# Mutating a minibinder against a Leptospira endonuclease-family domain

The binder covers a surface made largely of β-strands, bordered by a helix and several loops, on an endonuclease/exonuclease/phosphatase domain protein from Leptospira interrogans. Two strands of the 64-residue binder pair with target strands through backbone hydrogen bonds, and its helices add further contacts.

Target sequence: MNAENFKLKIASYDTLTLYLTKREEIKDENGFSSRRIPRSDLDFQKIREHLLQIDADILAIQNLRNEAEALNILSEDYSCFVNKRSTQSHREIGICWKKNKFSISNIQIHKADIPLFLKLSIIKRDS

Starting binder: QSLDRLDGFLLVEEVEMKESVKARLPITGPSAEARREAIDSPEGLEKVRKEWKEKIEKYIKENQ

The two are predicted to dock like this:
């Protein structure tokens, strides 16, 4: 059993609804309006490039529709788990990790809790 | 050029852990209030980053 410490780079990315562009929201006393359109392929390319530069070991992602969306903005080095509450939800959350560096297991999600936490086991793999 | 503004809110931190650990990781982003503070000022952003890092470190420590 290896007991040495190592540094783990962890990122959290709130996409603000991954399939749509971000825009400013202006709230008034009656609520607010938002005009968002689908993100372009170029928008996704920029996200992929940014996340590649960060090169996180573990990445939490918010406001996804499914696992395929998470994998689309990451390199093939990642595995992902996305908690899917509804077939029409775009507010799902997921976690992704470098699959050849870490083994992740025993993932537990507290679906009724806010904020949500994942309980999980992280085991660094030998190269 | 800075890439931290590619639509969305991104936090990045490094923590120390043993090679095998059970952990609780916060997988929701900051609250809407905390995110507004982070957008409005460098001080708000630093507060959110510090709080997020402290939660991760606390949960790793509690589960070792």
């Amino acid at each position: 059993m290896n007991a040495e410490n190592f540094k783990l780079k962890i990122a959290s990315y709130d996409t603000l609804t991954l399939y749509l562009t971000k825009r400013e929201e202006i709230k008034d006393e009656n609520g607010f309006s938002s005009r968002r359109i689908p993100r372009s392929d170029l928008d996704f390319q920029k996200i992929r490039e940014h996340l590649l530069q960060i090169d996180a070991d573990i990445l939490a992602i918010q406001n996804l529709r499914n696992e395929a969306e998470a994998l689309n903005i990451l390199s093939e080095d990642y595995s992902c788990f996305v908690n899917k509450r509804s077939t029409q939800s775009h507010r799902e959350i997921g976690i992704c990790w470098k699959k050849n560096k870490f083994s992740i297991s025993n993932i537990q999600i507290h679906k009724a809790d806010i904020p949500l936490f994942l309980k999980l086991s992280i085991i660094k793999r030998d190269s | 050029q800075s890439l931290d503004r590619l639509d969305g809110f991104l936090l990045v931190e490094e923590v120390e852990m043993k090679e095998s650990v059970k952990a609780r990781l916060p997988i929701t982003g900051p609250s809407a209030e905390a995110r507004r503070e982070a957008i409005d000022s460098p001080e708000g952003l630093e507060k959110v980053r510090k709080e997020w890092k402290e939660k991760i470190e606390k949960y790793i420590k509690e589960n070792q």

All structures and outcomes here are predicted by computation, and none has been measured. Each trial mutates the parent sequence, meaning the best design so far. Residues belong to the binder unless marked as the target's.

## L to S at position 3, P to F at position 26

L3, in the opening loop, lies against target H50 and Q53. P26, in the second strand, only grazes target A60, L116 and F117. If we swap in these mutations, does the binder hold on any differently?

Not really; predicted binding is about the same, and the parent sequence stays. S3 has no lasting contact, F26 packs against target F117 and K119, and the second strand shifts its pairing. Gains and losses may cancel.

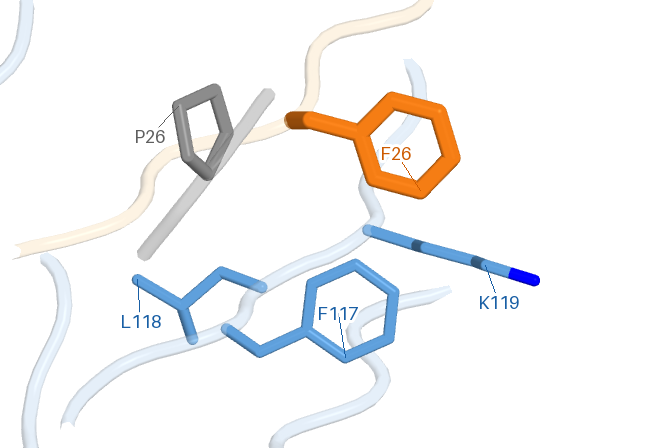
P to F at position 26 near target F117 and K119, with the old binder overlaid on the new pose (old side chain gray, new orange, target residues blue). These views use one predicted model apiece and draw its polar contacts as dashes; some don't hold up in repeat predictions, and the text doesn't count them.

## E to K at position 19, P to L at 26, G to P at 29, I to M at 39

Loop residue E19 touches target F6 and K124 and sits near the like charge of target E4. P26 and loop residue G29 make glancing contacts, and helical I39 makes no steady one. What's the likely effect?

Likely a large gain in binding, and this becomes the parent sequence. K19 forms a salt bridge and backbone hydrogen bond with target E4. L26 packs against target F117 and K119, P29 meets target Q62, and M39 stays off the interface. Relieved repulsion and added packing could both help, but no mutation is tested alone.

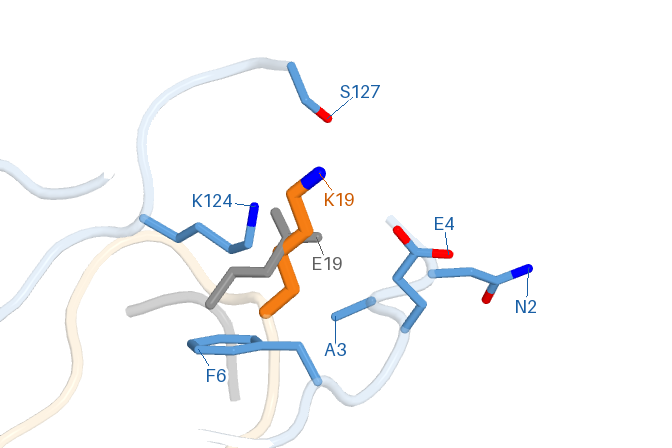
E to K at position 19, with target E4, F6 and K124.

## M to A at position 17, W to F at position 52

M17, in the first strand, packs against target F6 and L8. W52, in the second helix, covers target I10, A11 and S12. How does this pair look for binding?

Promising: predicted binding improves, and both mutations are kept. A17 retains its backbone bond and packing with target F6, F52 touches only target S12, and P29 reaches target L116. Smaller side chains may let the binder settle more comfortably, though either could be responsible.

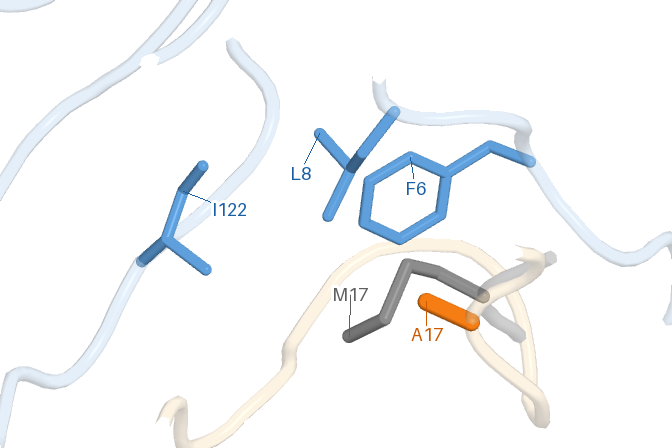
M to A at position 17, with target F6, L8 and I122.

## L to H at position 10, V to Y at 12, K to G at 18, Y to W at 59

In the first strand, L10 rests on target Y13, L51 and I54, V12 on target K9 and I54, and K18 brushes target N5. Helical Y59 touches target K119. Does this variant hold on any differently?

Yes, it is predicted to lose much of its hold, so it is dropped. The pose shifts. H10 hydrogen-bonds to target H50 but leaves target L51, Y12 adds target A11, and W59 moves to target I122. A polar group may suit the hydrophobic patch at position 10 poorly, and the flexible G18 may weaken the strand.

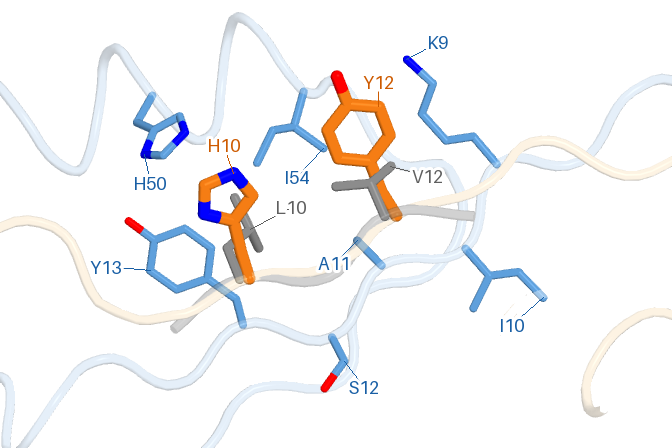
L to H at position 10 and V to Y at position 12, with target Y13, H50 and I54.

## L to I at position 3, L to V at 11, V to N at 15, K to E at 22

Loop residues L3 and K22 touch target H50 and I123, respectively. L11 pairs with the backbone of target S12, while V15 pairs with and packs against target L8. What's the likely effect?

Likely a large loss in binding, and the parent sequence stands. The model cannot place this variant reliably. Asparagine is polar and a poorer strand former than valine, so N15 is one suspect among four.

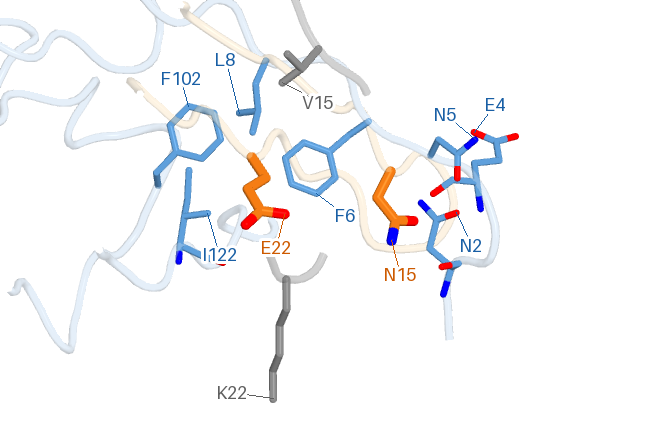
K to E at position 22 and V to N at position 15, overlaid on the earlier pose with target F6, L8 and I122.

## L to I at position 3, F to W at 9, L to D at 10, K to Y at 18

L3 touches target H50, and F9 pairs with the backbone of target D14. L10 occupies its hydrophobic patch, and K18 skims target N5. How does this set look for binding?

Poor; predicted binding deteriorates sharply, and nothing is kept. W9 retains the pairing and Y18 packs against target N5, but I3 and L6 lose target H50. Like histidine before it, D10 bonds to target H50 and gives up target L51, suggesting that a hydrogen bond cannot replace leucine's packing.

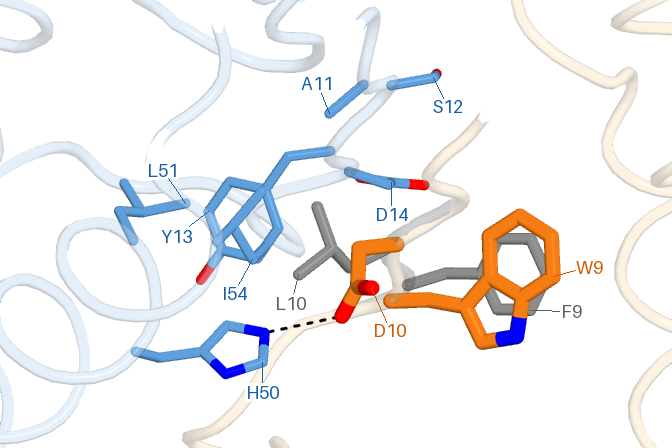
L to D at position 10 and F to W at position 9, with target Y13, D14, H50 and L51.

## D to T at position 7, E to H at position 16

Loop residue D7 forms salt bridges with target K22 and R39, though it also lies near target D43. E16, in the first strand, hydrogen-bonds to target N5. With both swapped, does the binder hold on any differently?

Yes, its predicted hold is far weaker, and the pair is discarded. No dependable pose emerges. Removing either acidic side chain could cost polar contacts.

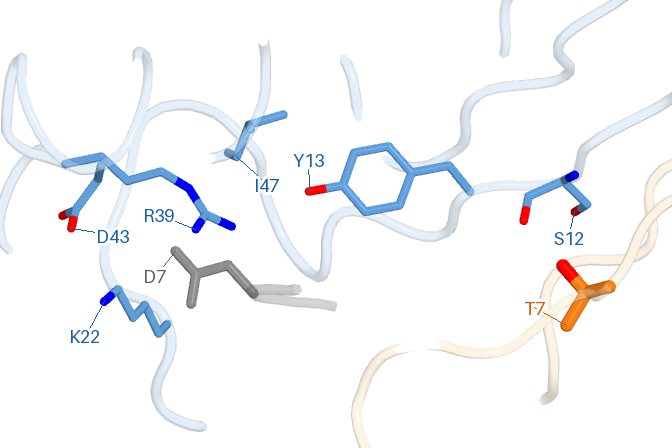
D to T at position 7, overlaid on the earlier pose with target K22, R39 and D43.

## E to N at position 16

E16 both packs against and hydrogen-bonds to target N5. What's the likely effect of this mutation alone?

Likely a large loss in binding, so E16 stays. N16 loses target N5 and merely brushes target F6 and K7. Glutamate's reach or charge seems to matter, which could also account for the previous trial.

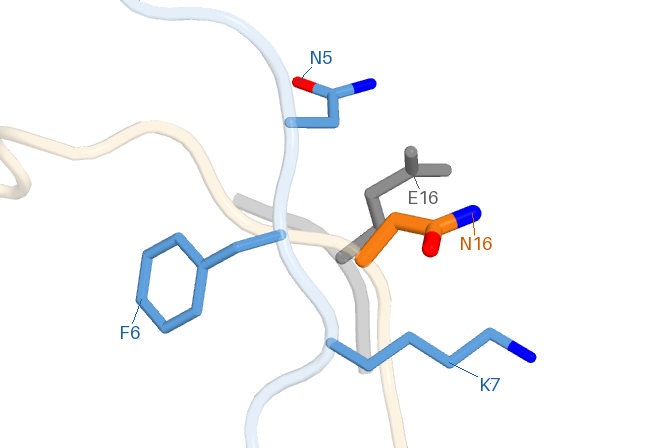
E to N at position 16, with target N5, F6 and K7.

## F to Y at position 9, L to V at 11, A to H at 17, F to P at 52

F9, L11 and A17 pair with the backbones of target D14, S12 and F6, respectively. F52 packs against target S12. How does this combination look for binding?

Poor; predicted binding falls steeply, and the parent sequence remains. The variant has no trustworthy pose. Proline may disrupt the second helix, although the other mutations could contribute.

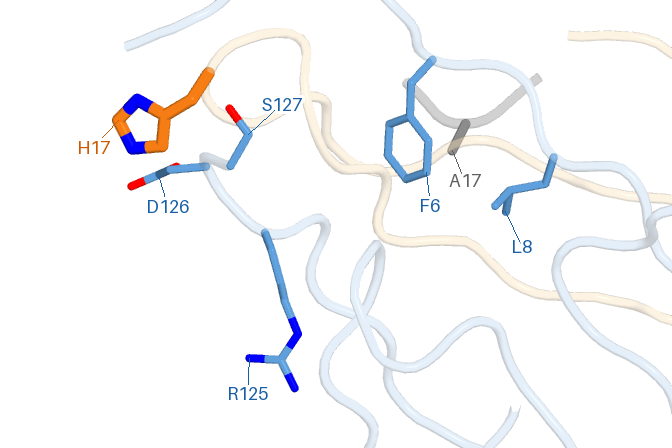
A to H at position 17, overlaid on the earlier pose with target F6 and L8.

## I to V at position 27, F to E at position 52

I27, in the second strand, packs against target I10 and L118, and F52 against target S12. Does this variant hold on any differently?

Yes, it is expected to hold far less well and is set aside. Its position on the target is uncertain. Valine shortens a hydrophobic contact and glutamate puts charge where a ring sat, and either might be costly.

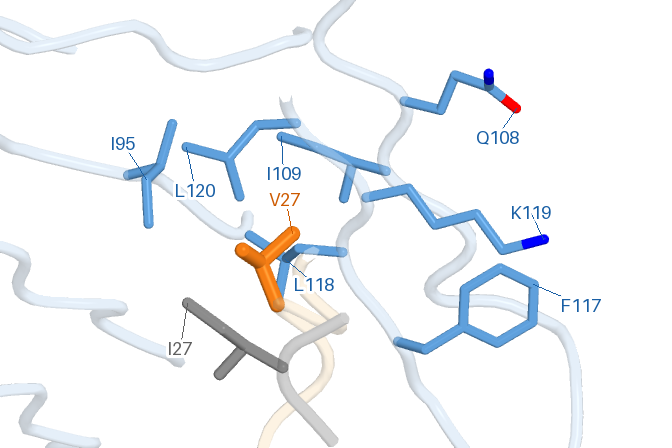
I to V at position 27, overlaid on the earlier pose with target F117, L118 and L120.

## E to A at position 13, V to I at position 21

E13, in the first strand, and V21, in a loop, make backbone bonds to target I10 and K124, respectively. What's the likely effect?

Likely a large loss in binding, so neither is kept. A13 preserves its bond, but I21 loses its own, and L25 and P29 slip off target L8 and L118. The second strand may be less well seated.

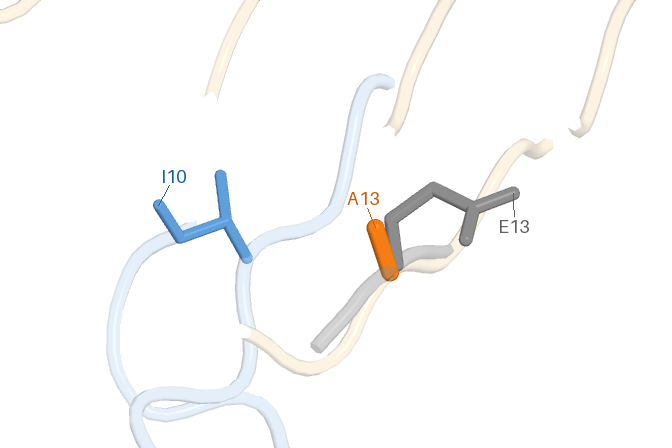
E to A at position 13, with target I10.

## E to Y at position 13, E to D at position 14

E13 pairs with target I10, and its neighbor E14 lies against target K9. How do these mutations look for binding?

Poor; predicted binding deteriorates greatly, and the parent sequence stays. Y13 keeps the pairing and D14 gains a salt bridge with target K9, yet L25, L26 and P29 each lose a packing contact. Both variants lacking E13 so far loosen the same region.

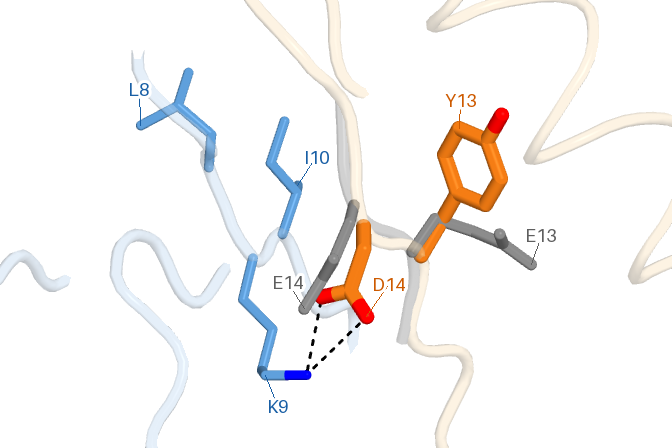
E to Y at position 13 and E to D at position 14, with target K9 and I10.

## E to K at position 13

E13 contacts target I10 only through its backbone. If we reverse its charge, does the binder hold on any differently?

Yes, the predicted loss is large, and E13 is retained. No reliable pose is found. The contacts do not explain this; glutamate may support the binder's own fold or charge balance.

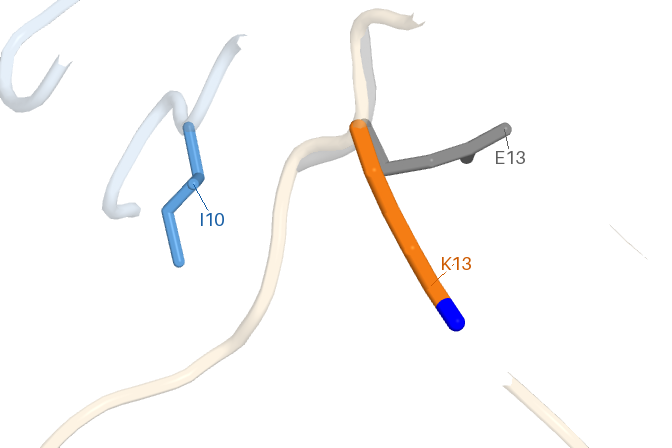
E to K at position 13, with target I10.

## A to N at position 23

A23, in the second strand, pairs with and packs against target I122. What's the likely effect?

Likely a gain in binding, and this becomes the parent sequence. N23 keeps the backbone bond but not the packing, while A17 gains contact with target L8. With no new contact from asparagine itself, the benefit may be indirect.

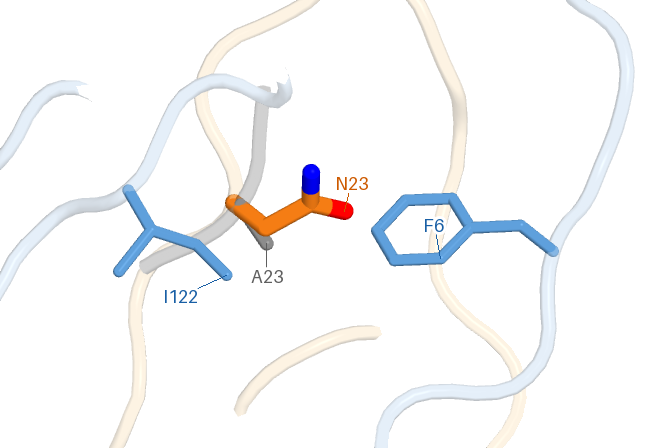
A to N at position 23, with target F6 and I122.

## L to P at position 6, A to M at 17, K to D at 19, N to Q at 23

Loop residue L6 touches target R39 and D43, and A17 touches target F6 and L8. K19 has its salt bridge to target E4, and N23 pairs with target I122. How does this set look for binding?

Unremarkable, with predicted binding about unchanged, so the parent sequence stays. P6 packs against target Y13 and H50, while M17 and Q23 keep their predecessors' contacts. D19 loses the salt bridge but retains the backbone bond to target E4. The bridge therefore seems dispensable, unless other changes compensate.

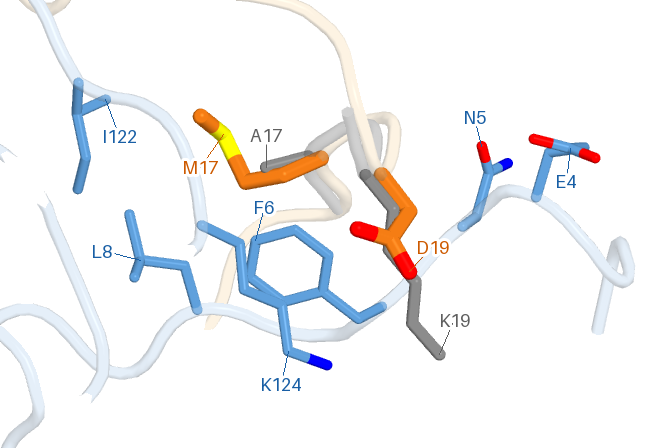
K to D at position 19 and A to M at position 17, with target E4, F6 and L8.

## L to A at position 3

L3 now has no persistent contact with the target. Does the alanine variant hold on any differently?

Not really; the prediction is much as before, and L3 stays. A3 also makes no stable contact, so this side chain probably contributes little.

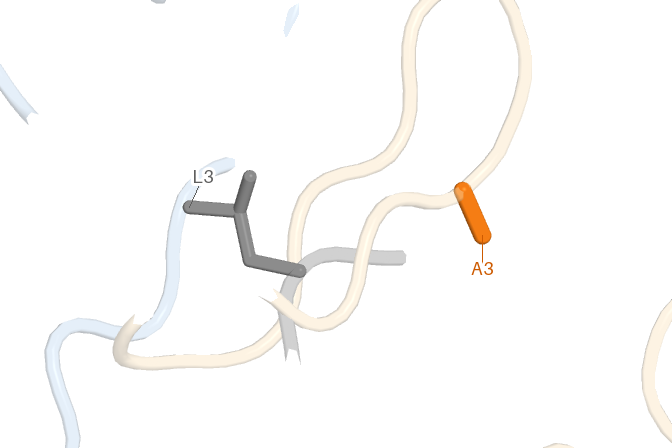
L to A at position 3, with the old binder overlaid on the new pose and no target residue close enough to draw.

## L to Q at position 11, E to D at 13, S to A at 20, L to T at 26

L11 and E13 pair with target S12 and I10. Loop residue S20 grazes target D126, and L26 packs against target F117 and K119. What's the likely effect?

Likely a large loss in binding, and the variant is dropped. It cannot be placed with confidence. Losing E13 again is a plausible cause, as is losing leucine at position 11 or 26.

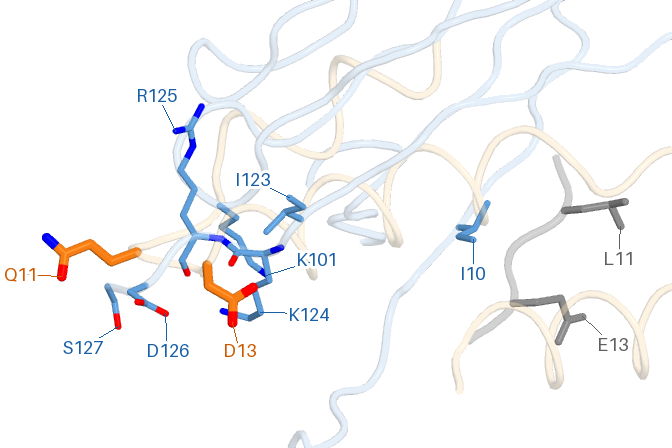
L to Q at position 11 and E to D at position 13, overlaid on the earlier pose with target I10, I123 and K124.

## The resulting design

The best design carries K19, L26, P29, M39, A17, F52 and N23. It is predicted to bind far better than the starting binder, with a confidently modelled interface.

Final sequence: QSLDRLDGFLLVEEVEAKKSVKNRLLITPPSAEARREAMDSPEGLEKVRKEFKEKIEKYIKENQ

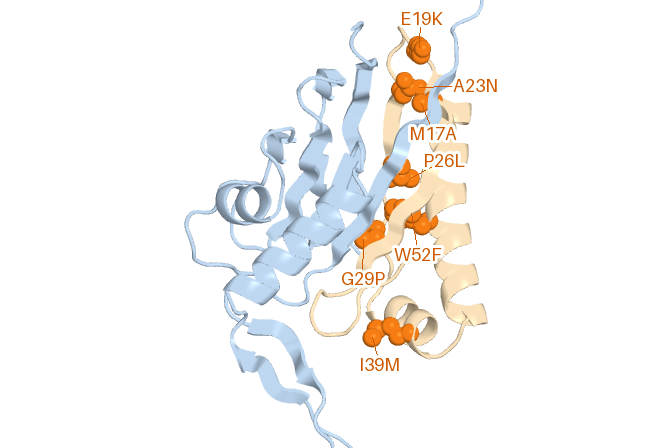
The final complex, with the target pale blue, the binder pale orange and the mutated side chains as orange spheres.

## What this target wants

The predictions favor two binder strands paired with the target's backbone: positions 9 to 19 along target D14 to E4, and positions 23 to 27 along target I122 to L118. Hydrophobic side chains accompany this pairing, with L10 on target Y13, L51 and I54, V15 on target L8, and L25 and I27 on target I10 and nearby leucines. L26, P29 and F52 add packing, though their individual contributions are untested.

Single mutations support glutamate at positions 13 and 16, and asparagine over alanine at 23. K19 complements target E4 but appears replaceable, and position 3 is tolerant in the final pose. The predictions argue against replacing E13 or E16 and, less certainly because other mutations came along, against polar residues at 10 or 15 and proline or charge at 52.